Reviewing an antibody Fv against ferredoxin

The binder covers a patch of ferredoxin where two loops lie beside helical stretches. Exposed backbone and nonpolar side chains (isoleucine, methionine, proline and valine) share this surface with several glutamates. Only computation stands behind the structures and binding effects described here; nothing is measured.

Target sequence: MAKKENKVEKNVPGAYYVDSECIACGMCHEIAPDYFKLDDEGGTAYVAKQPDTDDAKNSCAEAMKSCPVEAIGDDGA

Starting design: VH: QVQLQESGPGLVKPSQTLSLTCSFSGFSLSTREHSEGWIRQPSGKGLEWLAHIYWRGIKNYNPSLKSRLTISKDTSKNQVSLKITSVTAADTAVYFCAHIGNRYQAIDYWGQGTLVTVSS VL: DIQMTQSTSSLSASVGDRVTITCRASQSIYKFLNWYQQKPGKAVKLLIYYSDKLQSGVPSRFSGSGSGTDYTLTISSLQQEDFATYFCQQFRIRPWTFGQGTKLEIK

Predicted structure:
Amino acid sequence: MAKKENKVEKNVPGAYYVDSECIACGMCHEIAPDYFKLDDEGGTAYVAKQPDTDDAKNSCAEAMKSCPVEAIGDDGA
Amino acid sequence: QVQLQESGPGLVKPSQTLSLTCSFSGFSLSTREHSEGWIRQPSGKGLEWLAHIYWRGIKNYNPSLKSRLTISKDTSKNQVSLKITSVTAADTAVYFCAHIGNRYQAIDYWGQGTLVTVSS
Amino acid sequence: DIQMTQSTSSLSASVGDRVTITCRASQSIYKFLNWYQQKPGKAVKLLIYYSDKLQSGVPSRFSGSGSGTDYTLTISSLQQEDFATYFCQQFRIRPWTFGQGTKLEIK
Repeated sequence: MAKKENKVEKNVPGAYYVDSECIACGMCHEIAPDYFKLDDEGGTAYVAKQPDTDDAKNSCAEAMKSCPVEAIGDDGA
Repeated sequence: QVQLQESGPGLVKPSQTLSLTCSFSGFSLSTREHSEGWIRQPSGKGLEWLAHIYWRGIKNYNPSLKSRLTISKDTSKNQVSLKITSVTAADTAVYFCAHIGNRYQAIDYWGQGTLVTVSS
Repeated sequence: DIQMTQSTSSLSASVGDRVTITCRASQSIYKFLNWYQQKPGKAVKLLIYYSDKLQSGVPSRFSGSGSGTDYTLTISSLQQEDFATYFCQQFRIRPWTFGQGTKLEIK
């Protein structure tokens, strides 16, 4: 379960965030490439853009479900 | 070249703890951005994922066996271990250790497998 | 849990044949699927990852395709060393689950 107190710094503000347990596997980027990006130096993904359409929200929700370490949360606002 | 070798007891009595060790060569377990895991195959049945240990230290277990499983990693010995407590005949299987690439969570190297039989 | 089904348990073919092996997921897995080859006495080998990406060192006669729930592994011209058991594995949602395998036998 992702914890908003452990959000990585690069996340843009909003409901979705990546926390510090992320293993940088890239699955979230494959599902929602405009919204989740990899930070090569920091060793995690981060939220680069918050979803604003129903399709974008669905893609971010699917990325969250597919995270192997549950490092993506939606309670960040 | 990466090689994985399982070591285990062969025969375990019911109610005992099964302990397995996987030794890695050609790859350091202290390397970032990978994971290790265990899969088993009971005779005449499909493959069953048991556990993962990720490079950040998170451990994931198959929920159906979670309370009986412990995965650990010893980077100084370059080994990954699995324990299964309170074994029954249902735990008889070939056990495989695995190296999992970070991207796409694919098992890019498997051990040869080791048979463990649970029998009184 | 996501169930993976390989409807064909055994398939007979000859050297040079084009062979297709199928795998179906009980729900959409968004191409989060890998293919493996198992031969007796040898370590299991990764062939295809993320549905259609060829693993380094794997011959180009192997290919994968599919999306949603339906996925295929294709061998374009079967070689003698390709007689083995093939299985798929999904990695979309834990627990990670495998197909039951398809044994490819010489005709």

HC and LC denote the binder's heavy and light chains, each numbered sequentially, and residues without a chain label belong to the target. At the start, HC CDR2 meets both target loops, around Ile23 and Pro68, while HC CDR3 follows the backbone from Ile23 to Cys25 and reaches Glu30. The LC mainly covers the helical residues Met27, Glu30, Ile31 and Glu62. Each variant is made from, and compared with, the working design, meaning the best so far.

The first variant changes HC Trp55 to Tyr. The tryptophan rests against Ile23 and hydrogen bonds to its backbone. The edit is predicted to be neutral and is not kept. Tyrosine makes no lasting contact, and HC Arg56 and HC Asn102 lose backbone bonds. However, HC Arg32 now bonds to the Cys22 backbone and HC Arg56 pairs with Glu21, which may compensate.

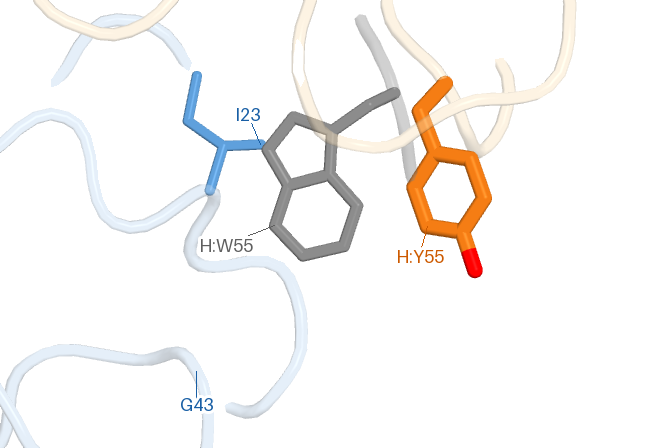
HC Trp55 to Tyr beside Ile23 and Gly43, with the old side chain gray, the new one orange and target residues blue. Throughout, dashed lines are the polar contacts of just the one model drawn; the text counts only contacts that most of the models share.

The next variant combines HC Arg56 to Tyr, HC Asn102 to Met and LC Phe91 to Ile. The arginine bonds to the backbone of Cys22 and Gly43, the asparagine to that of Ile23 and Ala24, and the phenylalanine contacts Met27. The set is expected to reduce affinity greatly. No reliable binding arrangement emerges, so new contacts cannot be read and no single edit can be blamed.

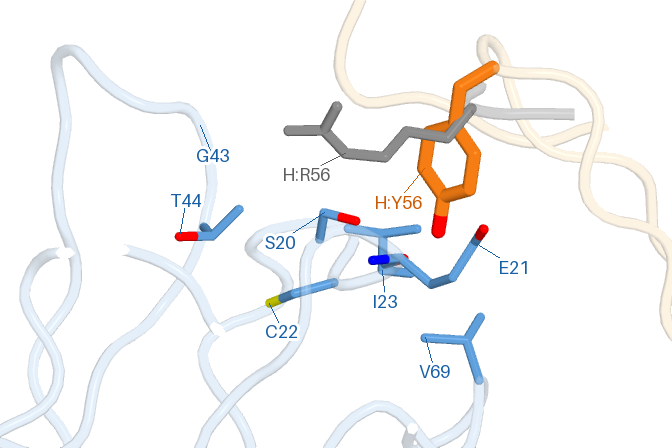
HC Arg56 to Tyr, overlaid on the earlier pose near Glu21, Cys22 and Gly43.

HC Arg103 to Phe replaces a residue that bonds to the Cys25 backbone and forms a salt bridge with Glu30. This is predicted to be strongly deleterious. The ring lies against Cys25 but makes neither polar interaction, suggesting that a positive hydrogen bond donor suits this acidic neighborhood better than nonpolar bulk.

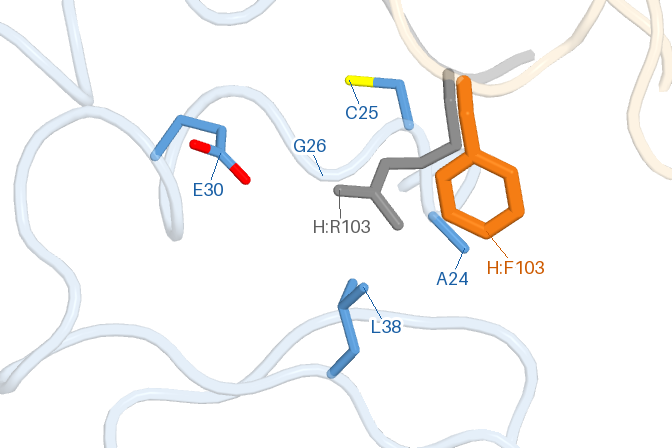
HC Arg103 to Phe near Cys25, Glu30 and Leu38.

Another variant joins HC Arg56 to His, HC Asn102 to Tyr and LC Tyr50 to Arg. The old HC residues hold the backbone around Ile23, while LC Tyr50 leans on Glu30. A large reduction in affinity is expected. Histidine bonds to Glu21, and the new tyrosine finds no stable partner. LC Arg50 bonds to the Cys25 backbone and pairs with Glu30 as HC Arg103 loses that salt bridge, so the arginines may compete, although the edits are not separated.

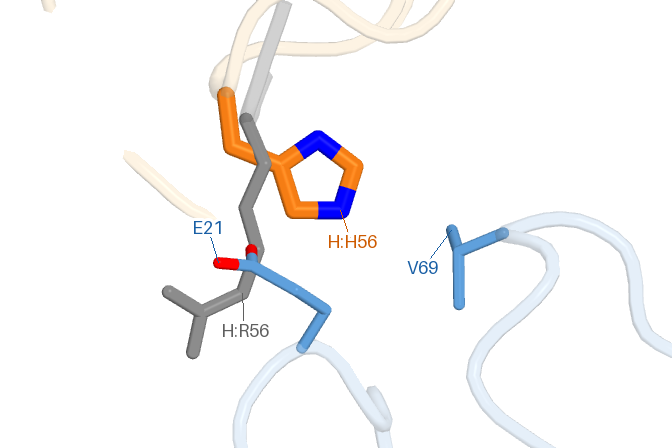
HC Arg56 to His near Glu21 and Val69, with the old binder overlaid on the new pose.

LC Ser51 to Ala alters a CDR2 residue with no persistent target contact. It is predicted to be neutral, and serine stays. Alanine does not engage the target either, so the hydroxyl probably matters little to the interface.

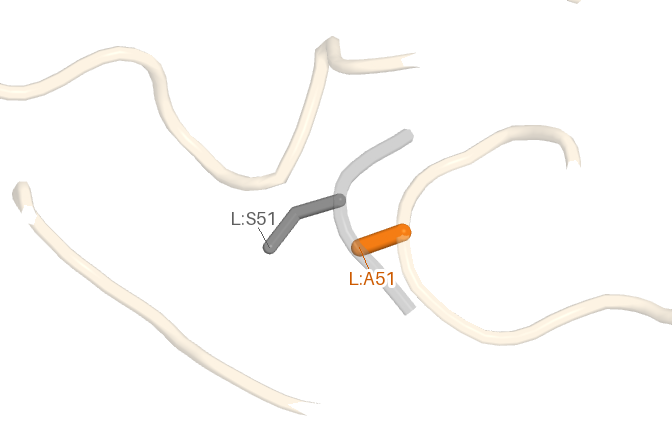
LC Ser51 to Ala, with no target residue close enough to draw.

HC Tyr54 to Met, HC Arg103 to Thr and LC Arg92 to Asn come together. The tyrosine covers Ile23 and Val69, HC Arg103 engages Cys25 and Glu30, and LC Arg92 pairs with Glu62 while close to the like-charged Lys65. The combination is predicted to be deleterious. The binder shifts: methionine meets Pro68, threonine only grazes Ile23 and Cys25, and asparagine bonds to Glu62 and Ser66. HC Trp55 and HC Arg56 lose their bonds to the target backbone, which, along with the missing salt bridges, may outweigh the gains.

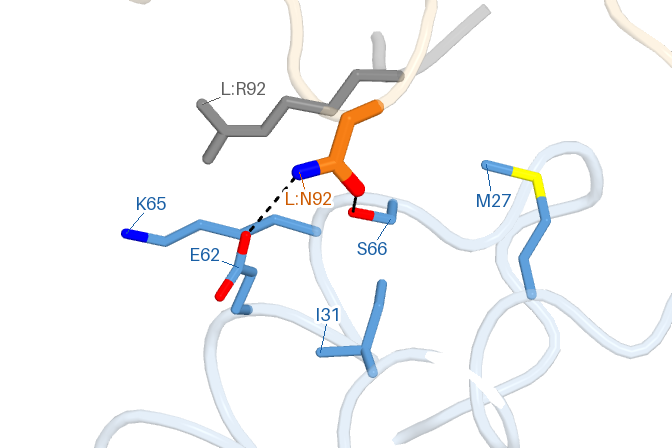
LC Arg92 to Asn near Glu62, Lys65 and Ser66.

HC Ile58 to Ala shortens a side chain that touches Glu21 and Val69. Affinity is expected to stay about the same, and the edit is set aside. Alanine still reaches Val69, while both this position and HC Arg56 stop resting on Glu21. That contact therefore seems dispensable.

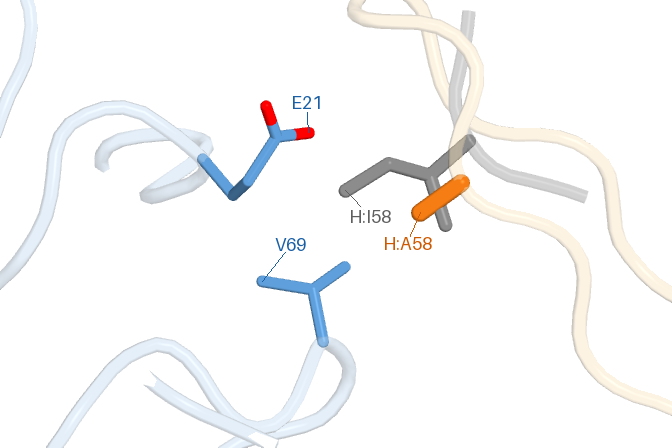
HC Ile58 to Ala beside Glu21 and Val69.

LC Phe32 to Leu changes the CDR1 ring that lies across Met27, Glu30 and Ile31. The edit is expected to reduce affinity sharply. Leucine keeps Met27 and Ile31 but loses Glu30, and HC Asn102 loses its bond to Ile23. A broad, flat ring probably covers this helix in a way that a branched side chain cannot.

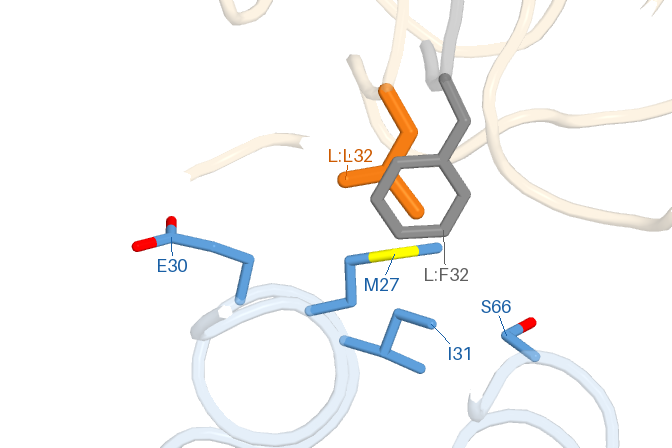
LC Phe32 to Leu near Met27, Glu30 and Ile31.

The following variant makes HC Tyr54 to Leu, HC Ile58 to Met and LC Phe32 to Tyr. Both HC residues contact Val69, with Ile23 and Glu21 as their respective other partners, and the phenylalanine covers the Met27 helix. The result is predicted to be strongly deleterious, and the model gives no dependable placement. An added hydroxyl may fit poorly against the helix, but either HC edit could also be responsible.

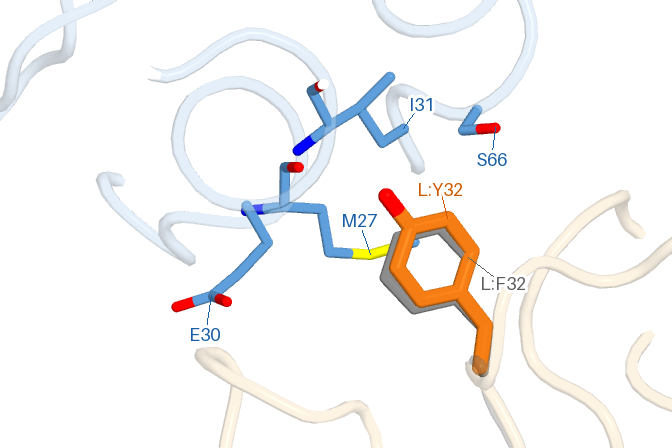
LC Phe32 to Tyr, overlaid on the earlier pose near Met27, Glu30 and Ile31.

HC Glu33 to Tyr, LC Phe91 to Pro and LC Arg94 to Lys are tried together. The glutamate only brushes Ala24, the phenylalanine contacts Met27, and the arginine pairs with Glu70. This variant is predicted to be beneficial, and all three edits enter the working design. Tyrosine settles against Ile23 and Ala24 as HC Trp55 lets go of Ile23. Proline hardly reaches Met27, while lysine keeps the Glu70 salt bridge and bonds to the Pro68 backbone. HC Tyr104 also gains a backbone-to-backbone bond with Cys25. Replacing a negative charge with a ring near this acidic target plausibly helps, though no edit is isolated.

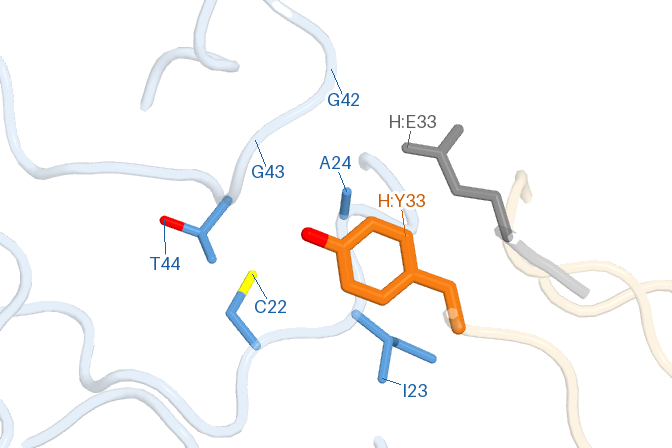
HC Glu33 to Tyr near Ile23, Ala24 and Gly43.

LC Phe32 to His puts a different ring where phenylalanine meets Met27, Glu30 and Ile31. It is expected to reduce affinity greatly, and no trustworthy pose is found. Histidine is smaller and more polar, so, taken with leucine and tyrosine, it suggests that this site needs a ring that is both broad and nonpolar.

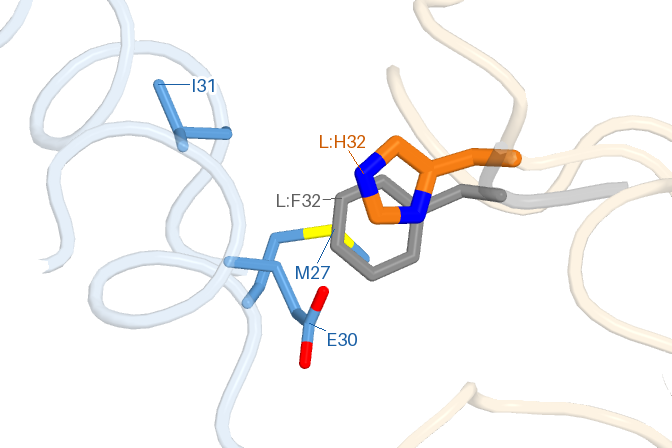
LC Phe32 to His with Met27, Glu30 and Ile31.

HC Ile58 to Leu moves the branch point of the side chain beside Glu21 and Val69. The edit is predicted to be neutral and is not adopted. Like alanine, leucine retains only Val69, which implies that exact shape matters little here.

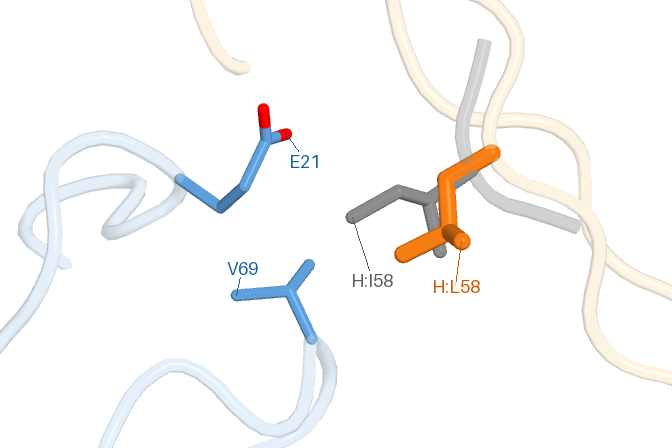
HC Ile58 to Leu beside Glu21 and Val69.

HC Gln105 to Asn shortens a CDR3 residue that now contacts Met27 and Pro68. Little change in affinity is expected, and glutamine stays. Asparagine only skims both partners. HC Tyr33 trades its contacts with Ile23 and Ala24 for a bond to the Asp40 backbone, while HC Arg32 and HC Trp55 gain backbone bonds that may offset the losses.

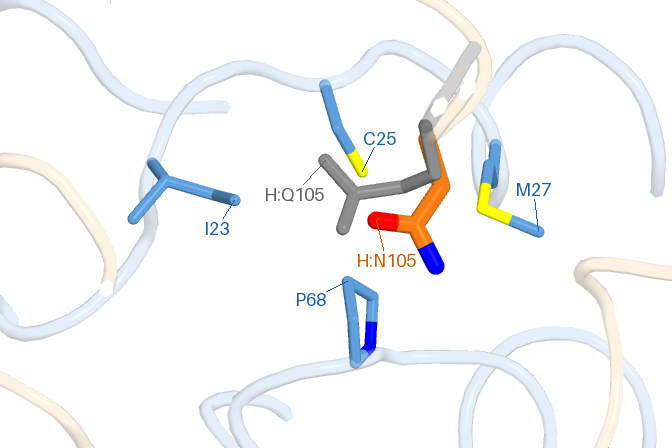
HC Gln105 to Asn near Cys25, Met27 and Pro68.

Next come HC Arg56 to Lys, HC Asn102 to Asp and LC Tyr50 to Ser. In the working design, these residues respectively pair with Glu21, bond to the Ile23 and Ala24 backbone, and bond to Glu30. The set is predicted to be neutral and is not carried forward. Lysine bonds to the backbone of Ser20, Cys22 and Gly43, aspartate makes only glancing contact, and serine has no steady partner. Gains in HC CDR2, including the return of HC Trp55 to Ile23, may balance the losses.

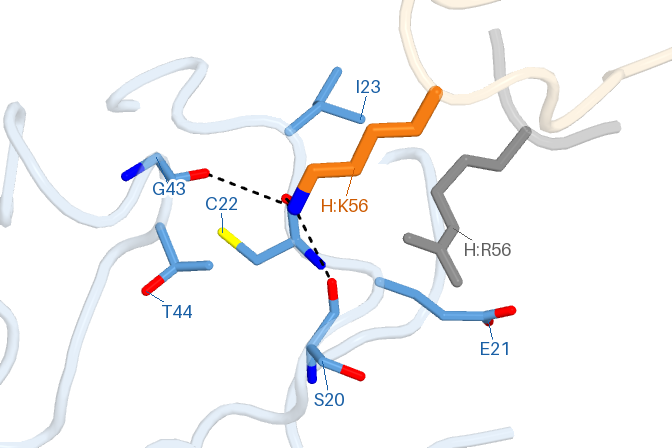
HC Arg56 to Lys near Ser20, Glu21, Cys22 and Gly43.

LC Pro91 to Leu replaces a residue in marginal contact with Met27. The edit is predicted to be deleterious. Leucine touches Met27 just as faintly, and HC Tyr104 even gains a bond to Glu30, so the contacts do not explain the result. Proline may help set the shape of LC CDR3.

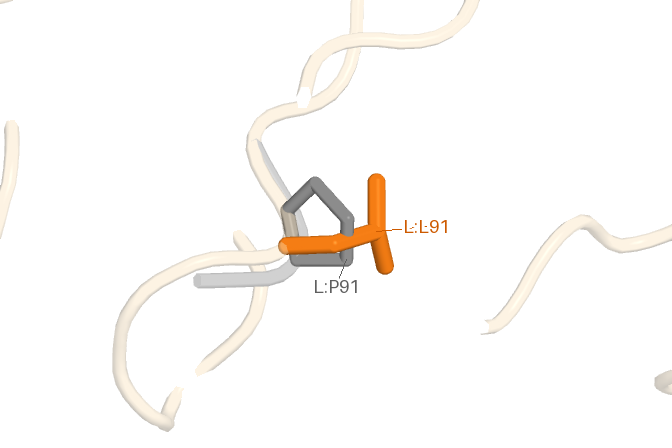
LC Pro91 to Leu, with no target residue near enough to show.

LC Ile93 to Leu alters a side chain lying against Lys65. It is expected to enhance affinity and joins the working design. Leucine keeps the same partner, while at Cys25 HC Gln105 gains contact and HC Arg103 loses its backbone bond. A subtle change of fit is possible, but the contacts offer no clear cause.

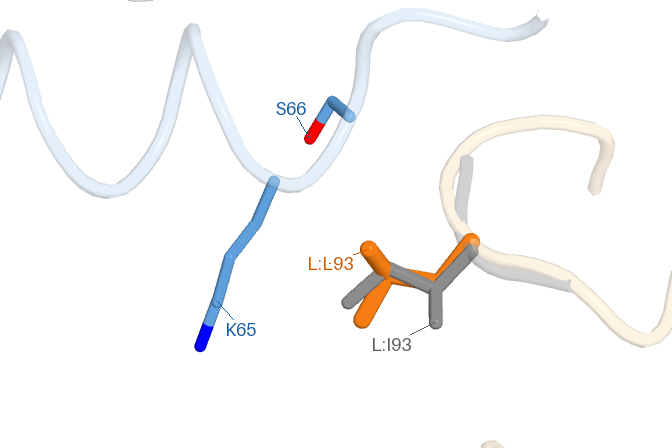
LC Ile93 to Leu beside Lys65 and Ser66.

HC Tyr33 to Asn, HC Asn102 to Trp and HC Arg103 to Phe all face one loop. Tyrosine rests on Ile23 and Ala24, asparagine bonds to their backbone, and arginine now lies against Cys25. Together the edits are expected to reduce affinity. The new asparagine scarcely reaches Ile23, tryptophan bonds only to Ala24, and phenylalanine stays on Cys25. HC Tyr104 and HC Gln105 lose interactions with Cys25, so a poorer fit along this loop is a likely shared cause.

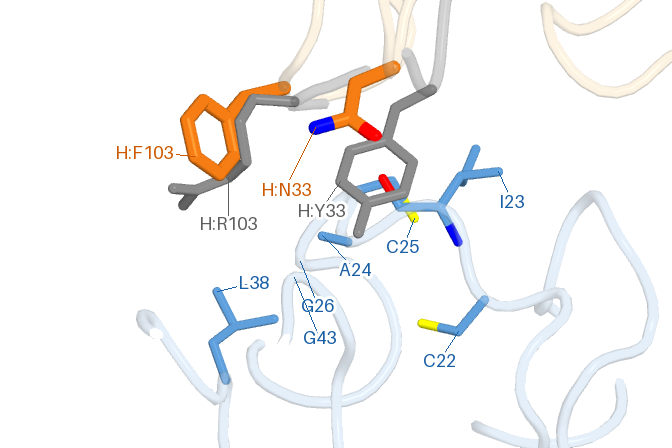
HC Tyr33 to Asn and HC Arg103 to Phe near Ile23, Ala24 and Cys25.

LC Trp96 to Tyr changes a residue that contacts Pro68 in the starting design but has no consistent partner in the working design. The edit is predicted to be beneficial and is kept. Tyrosine just grazes Pro68, while HC Tyr104 and LC Lys94 lose bonds to the target backbone. These contacts do not account for the gain; the smaller ring may simply sit more comfortably between the chains.

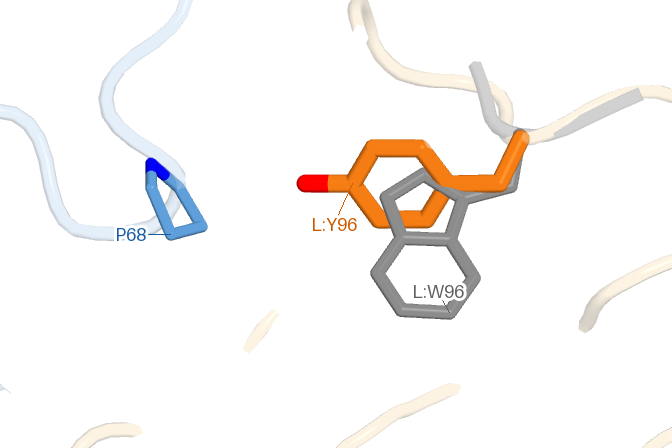
LC Trp96 to Tyr beside Pro68.

The best design overall carries HC Glu33 to Tyr, LC Phe91 to Pro, LC Ile93 to Leu, LC Arg94 to Lys and LC Trp96 to Tyr. Together these edits are expected to enhance affinity greatly over the start, and the interface is modelled with confidence.

Final design: VH: QVQLQESGPGLVKPSQTLSLTCSFSGFSLSTRYHSEGWIRQPSGKGLEWLAHIYWRGIKNYNPSLKSRLTISKDTSKNQVSLKITSVTAADTAVYFCAHIGNRYQAIDYWGQGTLVTVSS VL: DIQMTQSTSSLSASVGDRVTITCRASQSIYKFLNWYQQKPGKAVKLLIYYSDKLQSGVPSRFSGSGSGTDYTLTISSLQQEDFATYFCQQPRLKPYTFGQGTKLEIK

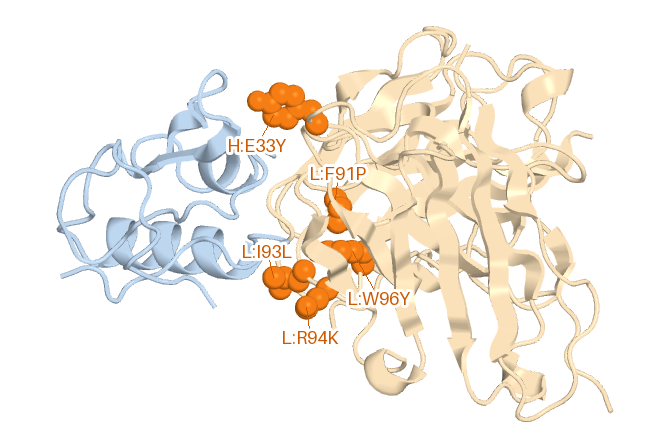
The whole final complex, with the target pale blue, the binder pale orange and side chains that differ from the start as orange spheres.

The predictions favor a binder that covers the Met27 helix with a nonpolar ring and offers hydrogen bonds to the exposed backbone from Cys22 to Cys25. The clearest preferences are phenylalanine at LC 32 and arginine at HC 103, which pairs with Glu30 in the final model, though not in every intermediate. HC Trp55, HC Arg56 and HC Asn102 supply the backbone bonds, with some room for exchange. HC Tyr54 spans Ile23, Pro68 and Val69, and LC Arg92 meets Glu62.

The predictions also favor proline over leucine at LC 91, leucine at LC 93 and tyrosine at LC 96. HC Tyr33, which ends up bonded to the Asp40 backbone, and LC Lys94 are supported only as parts of a combination. HC 58 and LC 51 appear tolerant. The changes to avoid are smaller or more polar residues at LC 32, loss of the charge at HC 103 and, on the evidence of combined edits alone, bulky side chains at HC 102.